User: A glutamate at the end of a strand in the bifunctional protein PaaZ, from Pseudomonadota, is modelled pairing its backbone with a 67-residue minibinder. What surrounds it?

Target: MYYEEFEIGMELRTPRRTVTLTDIVNFAGITGDFNAPHSDHEFCKTQSYGEPIAHGPLVWSMAGGLGYASGITDGTVVAMLGVDKWRVHLPVKHGDTIHVVQRVIAMRETSKPDKGIVTFDREIRNQRDEVVQSAIATNMYLRRPPAETAQG

Starting binder: GAVVVKFENLDEDDQRELQRFLDSINSDLRVSDAFKVAVLLDGPEAQERARALEERLRARAAERAAR

Predicted starting complex, target first:
């Protein structure tokens, strides 16, 4: 989406994605984060969640991918500028399905005439519509080219 | 309900004042180098303060444009 396609108060929803054990193992492999809740099945059996849980950052990263899959960021996102008030509320087990619900809470224009900045109140929710993570996410987007310079 | 407040024609002094306001309501918004800012505000106290600020900054912007 171009900057001009966003509107304050607009709610945007993404497709769903099931978090798999393969996803968790791959993220542990990329990051080196093999803490027992993510990798030690015998340890997990002794815990309330009972089975391996996704890393907080993995779930957050998948939310970015869902933004791409929904068409929000495809071809128009320039940069991620910041994440504020990031909170993990519930664990995400392998087999859980997540999606993103986010609302535009701020928009700003800078001296760069071809770009604009959009801030979202972002929620990552599970298959029971429970909020598993929340944050304030700020991204830079392309603006529409001027009509006189736009290519047909 | 939530209300949209729009700030336009911001100069550097206006940006600092808006940033102080946003900090005072515990907002994570950054407004440096911004000509225009639109924010969604919840809560009647924050909304009232934002409208008063917008009115003052709009008047200052109009004064600059008249020079």
């Amino acid at each position: 989406m171009y900057y001009e396609e966003f509107e304050i108060g607009m709610e945007l929803r993404t497709p769903r994605r099931t978090v798999t054990l393969t996803d968790i193992v791959n993220f542990a492999g990329i990051t080196g984060d093999f803490n027992a809740p993510h990798s030690d099945h015998e340890f997990c059996k002794t815990q309330s969640y009972g089975e391996p849980i996704a890393h907080g950052p993995l779930v957050w990263s998948m939310a970015g991918g869902l933004g791409y899959a929904s068409g929000i960021t495809d071809g128009t996102v320039v940069a991620m500028l910041g994440v504020d008030k990031w909170r993990v509320h519930l664990p995400v087990k392998h087999g859980d399905t997540i999606h993103v619900v986010q609302r535009v809470i701020a928009m700003r224009e800078t001296s760069k005439p071809d770009k604009g900045i959009v801030t979202f109140d972002r929620e990552i929710r599970n298959q029971r519509d429970e909020v598993v993570q929340s944050a304030i996410a700020t991204n830079m987007y392309l603006r529409r080219p001027p009509a006189e310079t736009a290519q047909g | 309900g939530a209300v949209v407040v729009k700030f336009e024609n911001l100069d550097e002094d206006d940006q600092r004042e808006l940033q102080r306001f946003l900090d005072s309501i515990n907002s994570d918004l950054r407004v440096s180098d911004a000509f225009k800012v639109a924010v969604l505000l919840d809560g009647p106290e924050a909304q009232e303060r934002a409208r008063a600020l917008e009115e003052r900054l709009r008047a200052r912007a109009a004064e600059r444009a008249a020079r």

Advisor: That glutamate is target E109. The binder's second strand runs alongside it, making backbone hydrogen bonds to target I105, M107 and E109, with target I8 nearby. The preceding binder loop reaches target D84, K85 and R108. All structures and binding changes here are computed predictions, not measurements.

User: Call the best binder so far the parent. Its loop residue R30 makes a backbone hydrogen bond to target R108, while F35, on the second strand, pairs with target E109 and rests against T110 and S111. Would R30A with F35D leave binding unaffected?

Advisor: No, predicted binding drops, and the mutant has no reliable placement on the target. Losing a positive charge and adding a negative one near target E109 may be unfavourable, but the two effects cannot be separated.

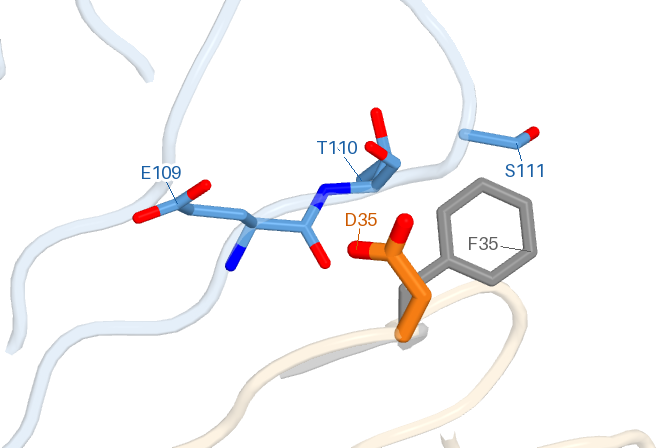
F35D beside target E109, T110 and S111, with the old side chain gray, the new one orange and target residues blue. Dashes in these pictures mark polar contacts in a single prediction; the discussion ignores those that don't recur across predictions.

User: Binder L40 pairs its backbone with target I105 and nestles against I8, R103 and I105. Does L40S, together with R30K in the loop, sacrifice binding strength?

Advisor: Yes, a great deal of predicted strength is lost, and no dependable complex emerges. Lysine keeps the charge at 30, whereas serine removes a hydrophobic side chain at 40, though either mutation could contribute.

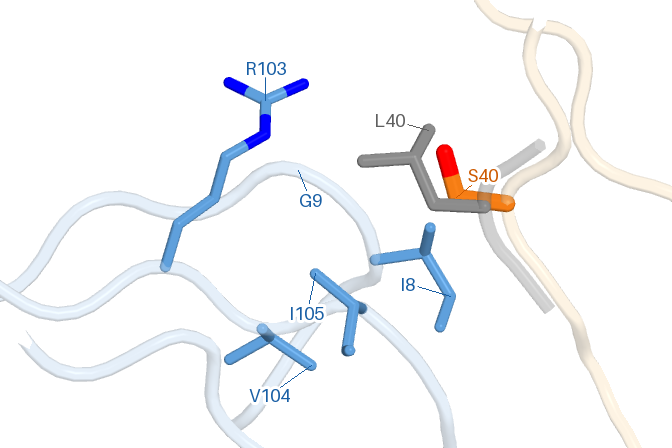
L40S among target I8, G9, R103, V104 and I105.

User: Suppose the parent acquires only L40P, replacing that same strand leucine. Which way would binding move?

Advisor: Sharply downward, in the prediction, with the binder's position left uncertain. Proline has no amide hydrogen and restricts the backbone, so it probably disrupts pairing with target I105.

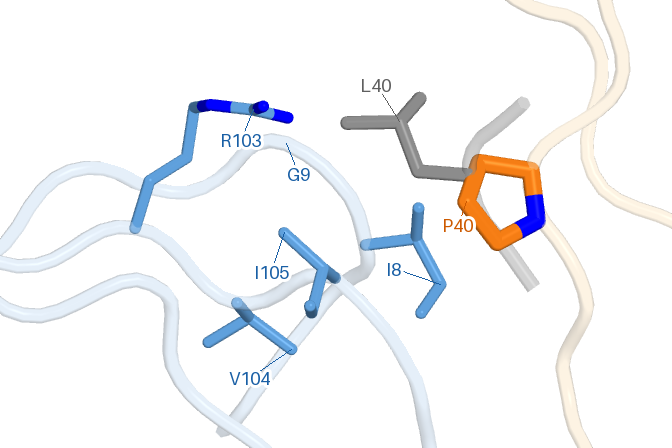
L40P with target I8, G9, R103, V104 and I105.

User: In the binder loop, D33 only grazes target E109, T110 and S111, and A34 leans on target R108. Is binding gained or reduced with D33T and A34R?

Advisor: Predicted binding is greatly reduced, and no new contacts can be trusted. An arginine next to target R108 could bring crowding and repulsion just as a nearby negative charge disappears.

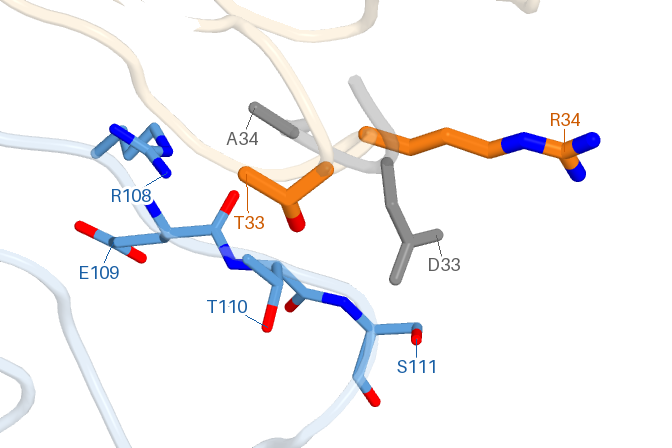
D33T and A34R laid onto the parent's pose, with target R108, E109, T110 and S111.

User: Can D33V, which changes only that lightly touching aspartate, out-bind the parent?

Advisor: No, it is predicted to fall far short, without a convincing docked arrangement. The sparse contacts do not explain this. Aspartate may support the loop's shape or complement the charge of target R108.

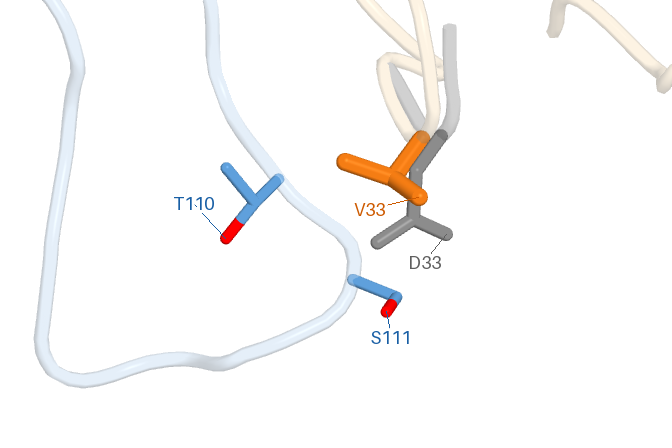
D33V near target T110 and S111.

User: Binder K36 lies against target E109 and pairs with its backbone. Does K36F favour or disfavour binding?

Advisor: It strongly disfavours modelled binding, and the binder finds no clear seat. A bulky aromatic ring is plausibly a poor replacement for a flexible, positive side chain next to a glutamate.

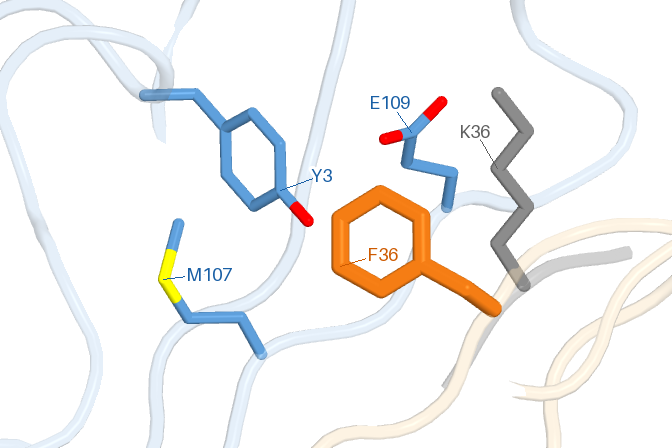
K36F laid onto the parent's pose, with target Y3, M107 and E109.

User: Binder loop residue N26 has a backbone hydrogen bond to target K85. Is it true that N26L, with F35D at the strand position beside target T110 and S111, would leave binding unaffected?

Advisor: No, computed binding falls steeply, and the interface is too uncertain to read. Both mutants containing F35D lose ground, which casts suspicion on aspartate, a poor strand former, but neither tests it alone.

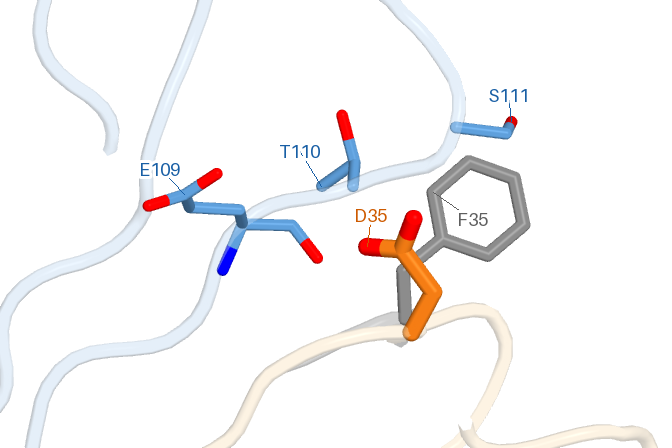
F35D next to target E109, T110 and S111.

User: Binder F35 and K36 both pair with the backbone of target E109. Does F35V with K36N sacrifice strength?

Advisor: No, predicted strength improves greatly, and this mutant becomes the parent. Binder V35 keeps the pairing and the contacts with target T110 and S111. Binder N36 keeps its own pairing and adds a hydrogen bond to target E109. That bond and valine's preference for strands may both help.

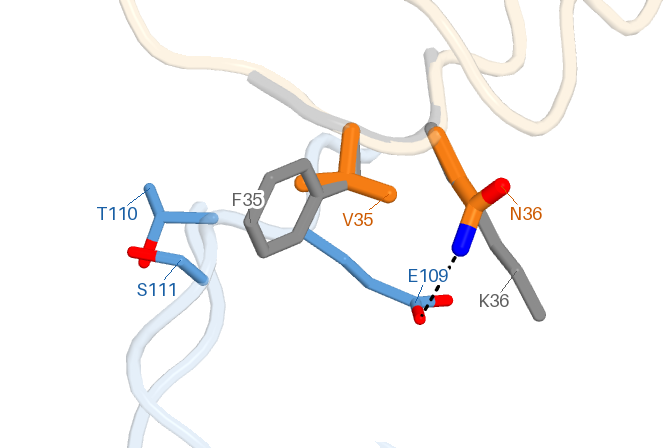
F35V and K36N with target E109, T110 and S111.

User: Binder L29, in the loop, touches target A106 and T119. Binder A38, on the strand, touches target I8 and pairs with M107. If the parent acquires L29I and A38M, where does binding go?

Advisor: Upward, by prediction, so both are carried forward. Binder M38 keeps alanine's contacts and also lies against target M107, while binder I29 retains target A106 and lets go of T119. Elsewhere, binder D28 meets target I136, and binder R30 forms a salt bridge with target D84. Fuller hydrophobic packing and a resettled loop are both plausible causes.

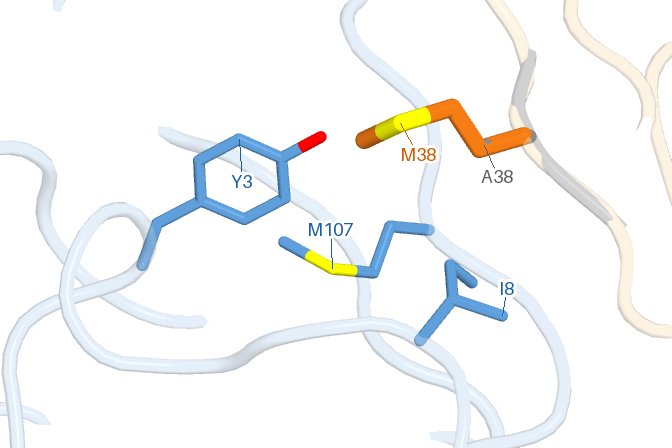
A38M beside target Y3, I8 and M107.

User: With binder I29 now resting on target A106, is binding gained or reduced by I29R?

Advisor: It is heavily reduced in the prediction. Arginine reaches target I105 as well as A106, but binder D28 loses target I136, and two salt bridges go: binder R30 to target D84, and binder D33 to target R108. A long, charged side chain on this nonpolar patch seems to unsettle the loop.

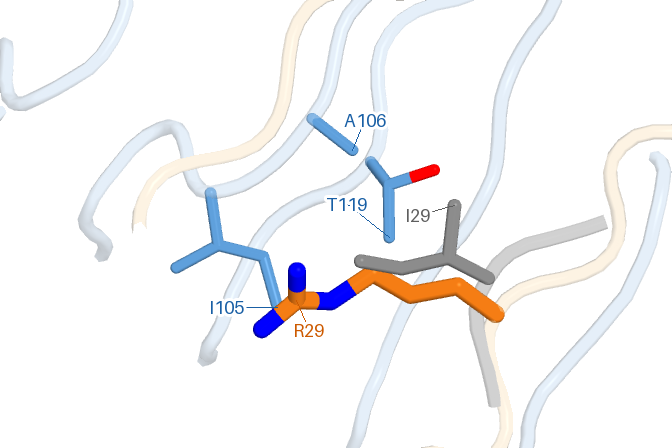
I29R with target I105, A106 and T119.

User: Binder V39, on the second strand, makes only glancing contact with target I8, I105 and A106. Can V39Y out-bind the parent?

Advisor: No, its expected binding is far weaker, and its placement is unresolved. Valine's light contacts offer little explanation, though there may simply be no room for tyrosine.

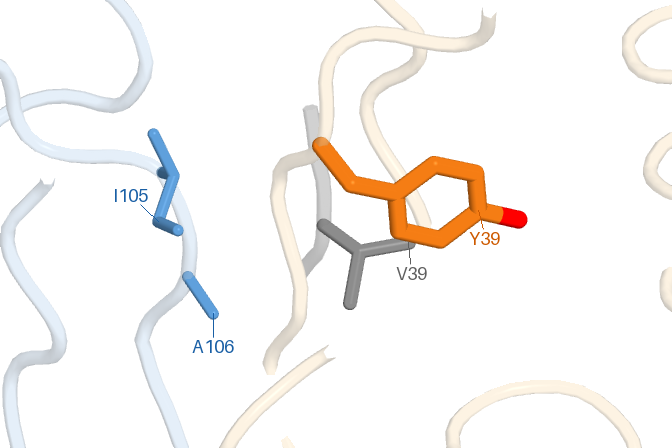
V39Y laid onto the parent's pose, with target I105 and A106.

User: Binder M38 covers target I8 and M107, and binder L40 covers target I8 and I105. Comment on whether M38A with L40S favours binding.

Advisor: It disfavours predicted binding. Both backbone pairings survive, but binder A38 no longer packs against target M107, and binder S40 loses target I8. The smaller side chains probably leave too much hydrophobic surface uncovered.

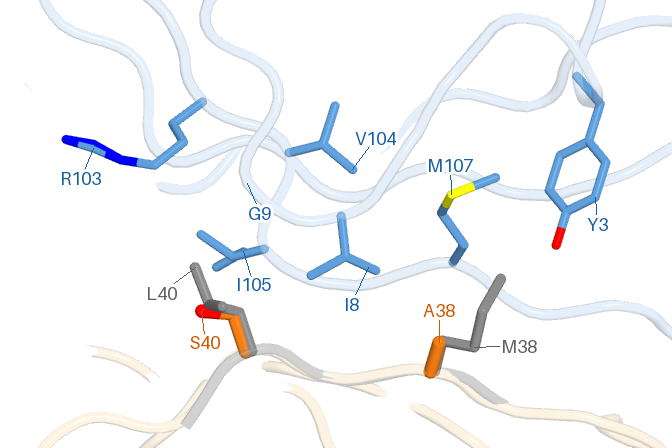
M38A and L40S with target Y3, I8, G9, R103, V104, I105 and M107.

User: In the loop, binder N26 has its backbone bond to target K85, and binder S27 brushes target I136. Would N26Y with S27W leave binding as it is?

Advisor: No, modelled binding drops a long way. Binder Y26 keeps the bond, but W27 only skims target K85 and I105. Binder D28 loses target I136, and binder D33 loses its hold on target R108 and T110. The two large rings may displace the loop while adding little contact themselves.

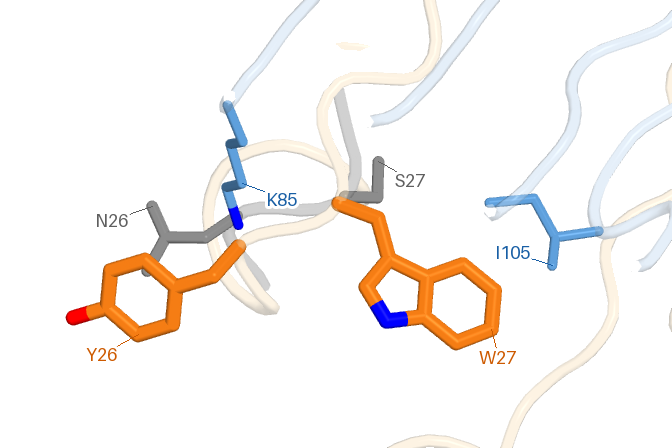
N26Y and S27W near target K85 and I105.

User: The parent's D33 forms a salt bridge with target R108 and sits against T110. Does D33E, with N26M beside target K85, cost binding strength?

Advisor: Yes, predicted strength is lost. Binder M26 preserves the backbone bond, but E33 gives up the salt bridge and hardly meets target E109, T110 and S111. Glutamate may be too long despite having the same charge, although N26M could share the blame.

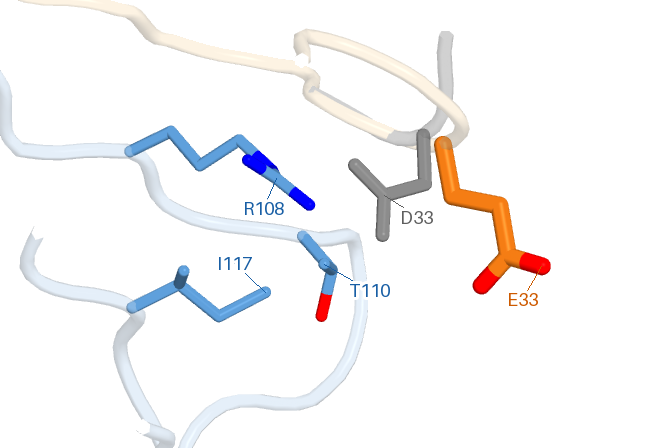
D33E with target R108, T110 and I117.

User: Binder A34 sits in the loop against target R108. Which direction would binding take with A34V?

Advisor: Steeply downward, according to the prediction. Valine touches target R108 and E109, and binder V37 also reaches that arginine, yet binder D33 loses its salt bridge and its contact with target T110. The branched side chain probably pushes its neighbour out of place, at a cost the new contacts do not repay.

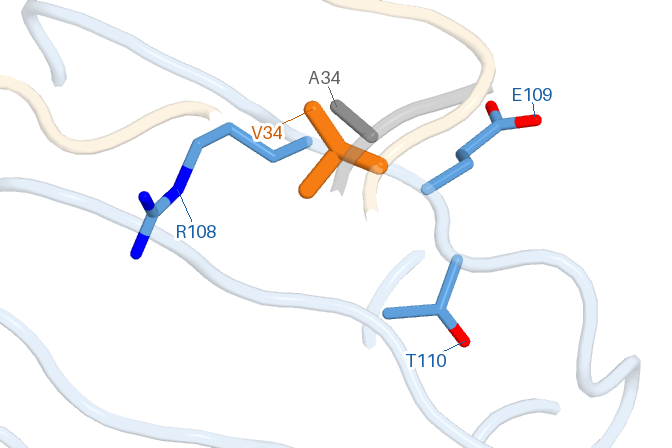
A34V against target R108, E109 and T110.

User: Binder I29 contacts target A106, and binder L40 contacts target I8 and I105. Is binding gained or reduced with I29L and L40S?

Advisor: Computed binding is reduced. Binder L29 regains target T119 and binder V39 settles on target A106, but binder S40 misses target I8. Binder D28 also parts from target I136, and binder R30 loses its bridge to target D84. Both thinner strand packing and a shifted loop could matter.

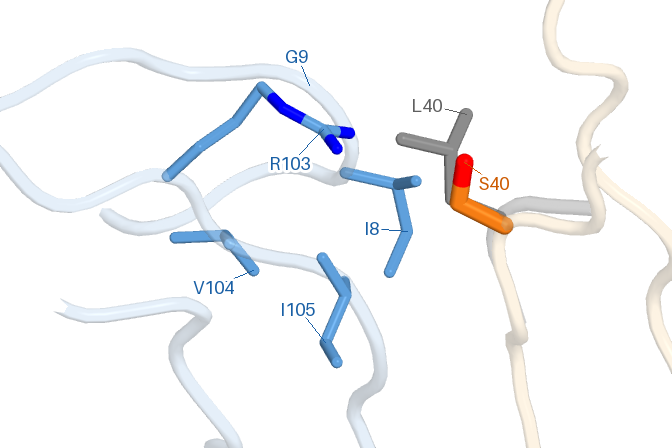
L40S beside target I8, G9, R103, V104 and I105.

User: Binder N36 meets target E109 through packing, backbone pairing and a further hydrogen bond. Can N36I out-bind the parent?

Advisor: No, it falls far short in the prediction, with no trustworthy bound arrangement. Isoleucine's side chain cannot hydrogen-bond to the glutamate. Together with K36F, this suggests that position 36 needs a polar residue.

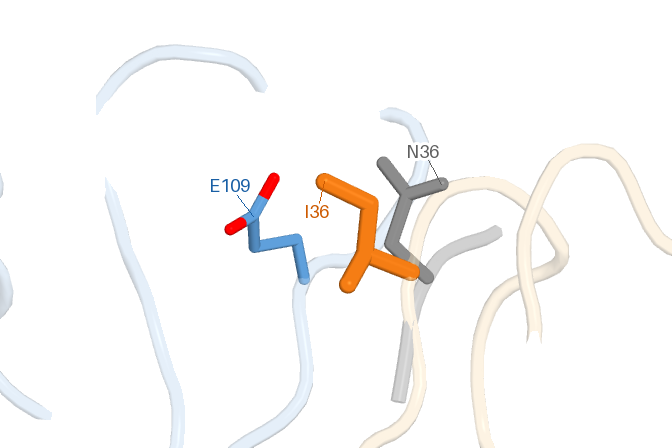
N36I laid onto the parent's pose, with target E109.

User: Binder loop residue D28 touches target D84, K85 and I136, forming a salt bridge with the lysine while close to the aspartate's like charge. Does D28G favour or disfavour binding?

Advisor: It favours predicted binding, and this mutant becomes the parent. Glycine makes little contact with those three residues, but binder N26 now rests on target K85 and binder V37 on target R108. Relief from repulsion may outweigh the lost salt bridge, or glycine's flexibility may let the loop fit more closely.

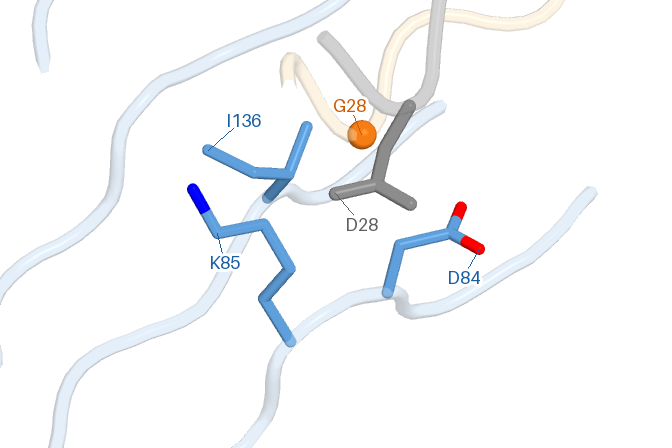
D28G near target D84, K85 and I136.

User: Binder I29 now lies on target I105 and A106, and binder L40 on target I8, R103 and I105. Is it true that I29L with L40K would make no difference?

Advisor: No, predicted binding drops sharply. Binder L29 adds target T119, while binder K40 keeps its backbone pairing and target I8 and I105, but loses R103. Lysine may be ill suited to a hydrophobic patch bordered by arginine, though its effect is not separated from that of I29L.

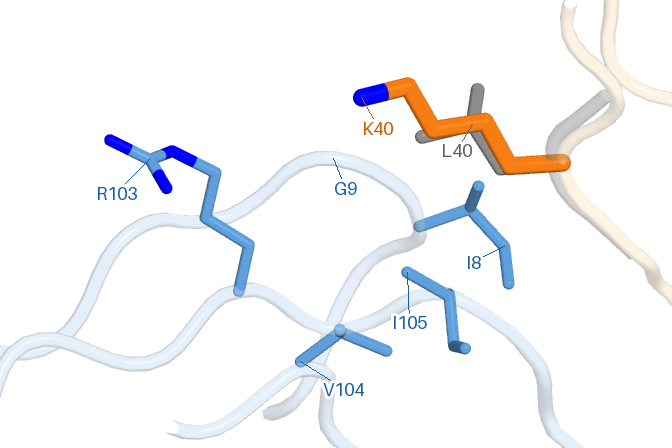
L40K among target I8, G9, R103, V104 and I105.

User: Which design comes out best overall?

Advisor: The one carrying D28G, L29I, F35V, K36N and A38M. It is predicted to bind far better than the start, with a confidently modelled interface.

Final binder: GAVVVKFENLDEDDQRELQRFLDSINSGIRVSDAVNVMVLLDGPEAQERARALEERLRARAAERAAR

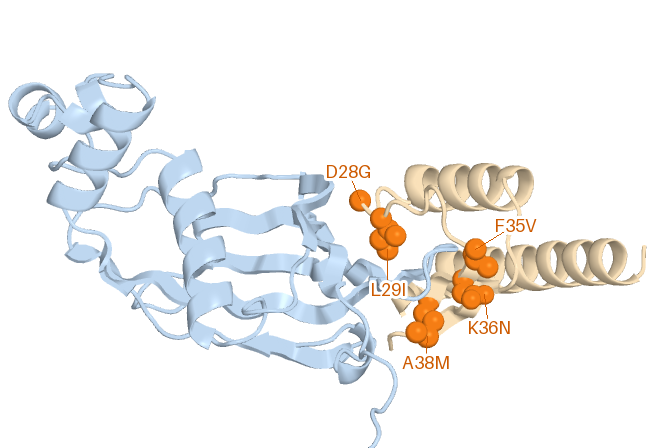
The whole final complex, with the target pale blue, the binder pale orange and side chains that differ from the start as orange spheres.

User: What does this target want from a binder?

Advisor: The predictions favour a strand whose positions 35, 36, 38 and 40 pair with the backbone of target E109, M107 and I105. Beside the glutamate, they prefer binder V35 together with a hydrogen-bonding N36. At the other end, they prefer hydrophobic M38 and L40, which join binder V4 around target I8.

In the binder loop, they favour N26 against target K85, glycine at 28, isoleucine at 29 over target I105 and A106, and arginine at 30 bridging to target D84, along with aspartate at 33 and a small alanine at 34. Several of these preferences rest on paired mutations, so individual contributions remain uncertain.

The clearest things to avoid in the binder are proline at 40, large nonpolar side chains at 36, arginine at 29, valine at 33 and extra bulk at 34 or 39. Paired mutations also argue against serine or lysine at 40, aspartate at 35, and large rings at 26 and 27.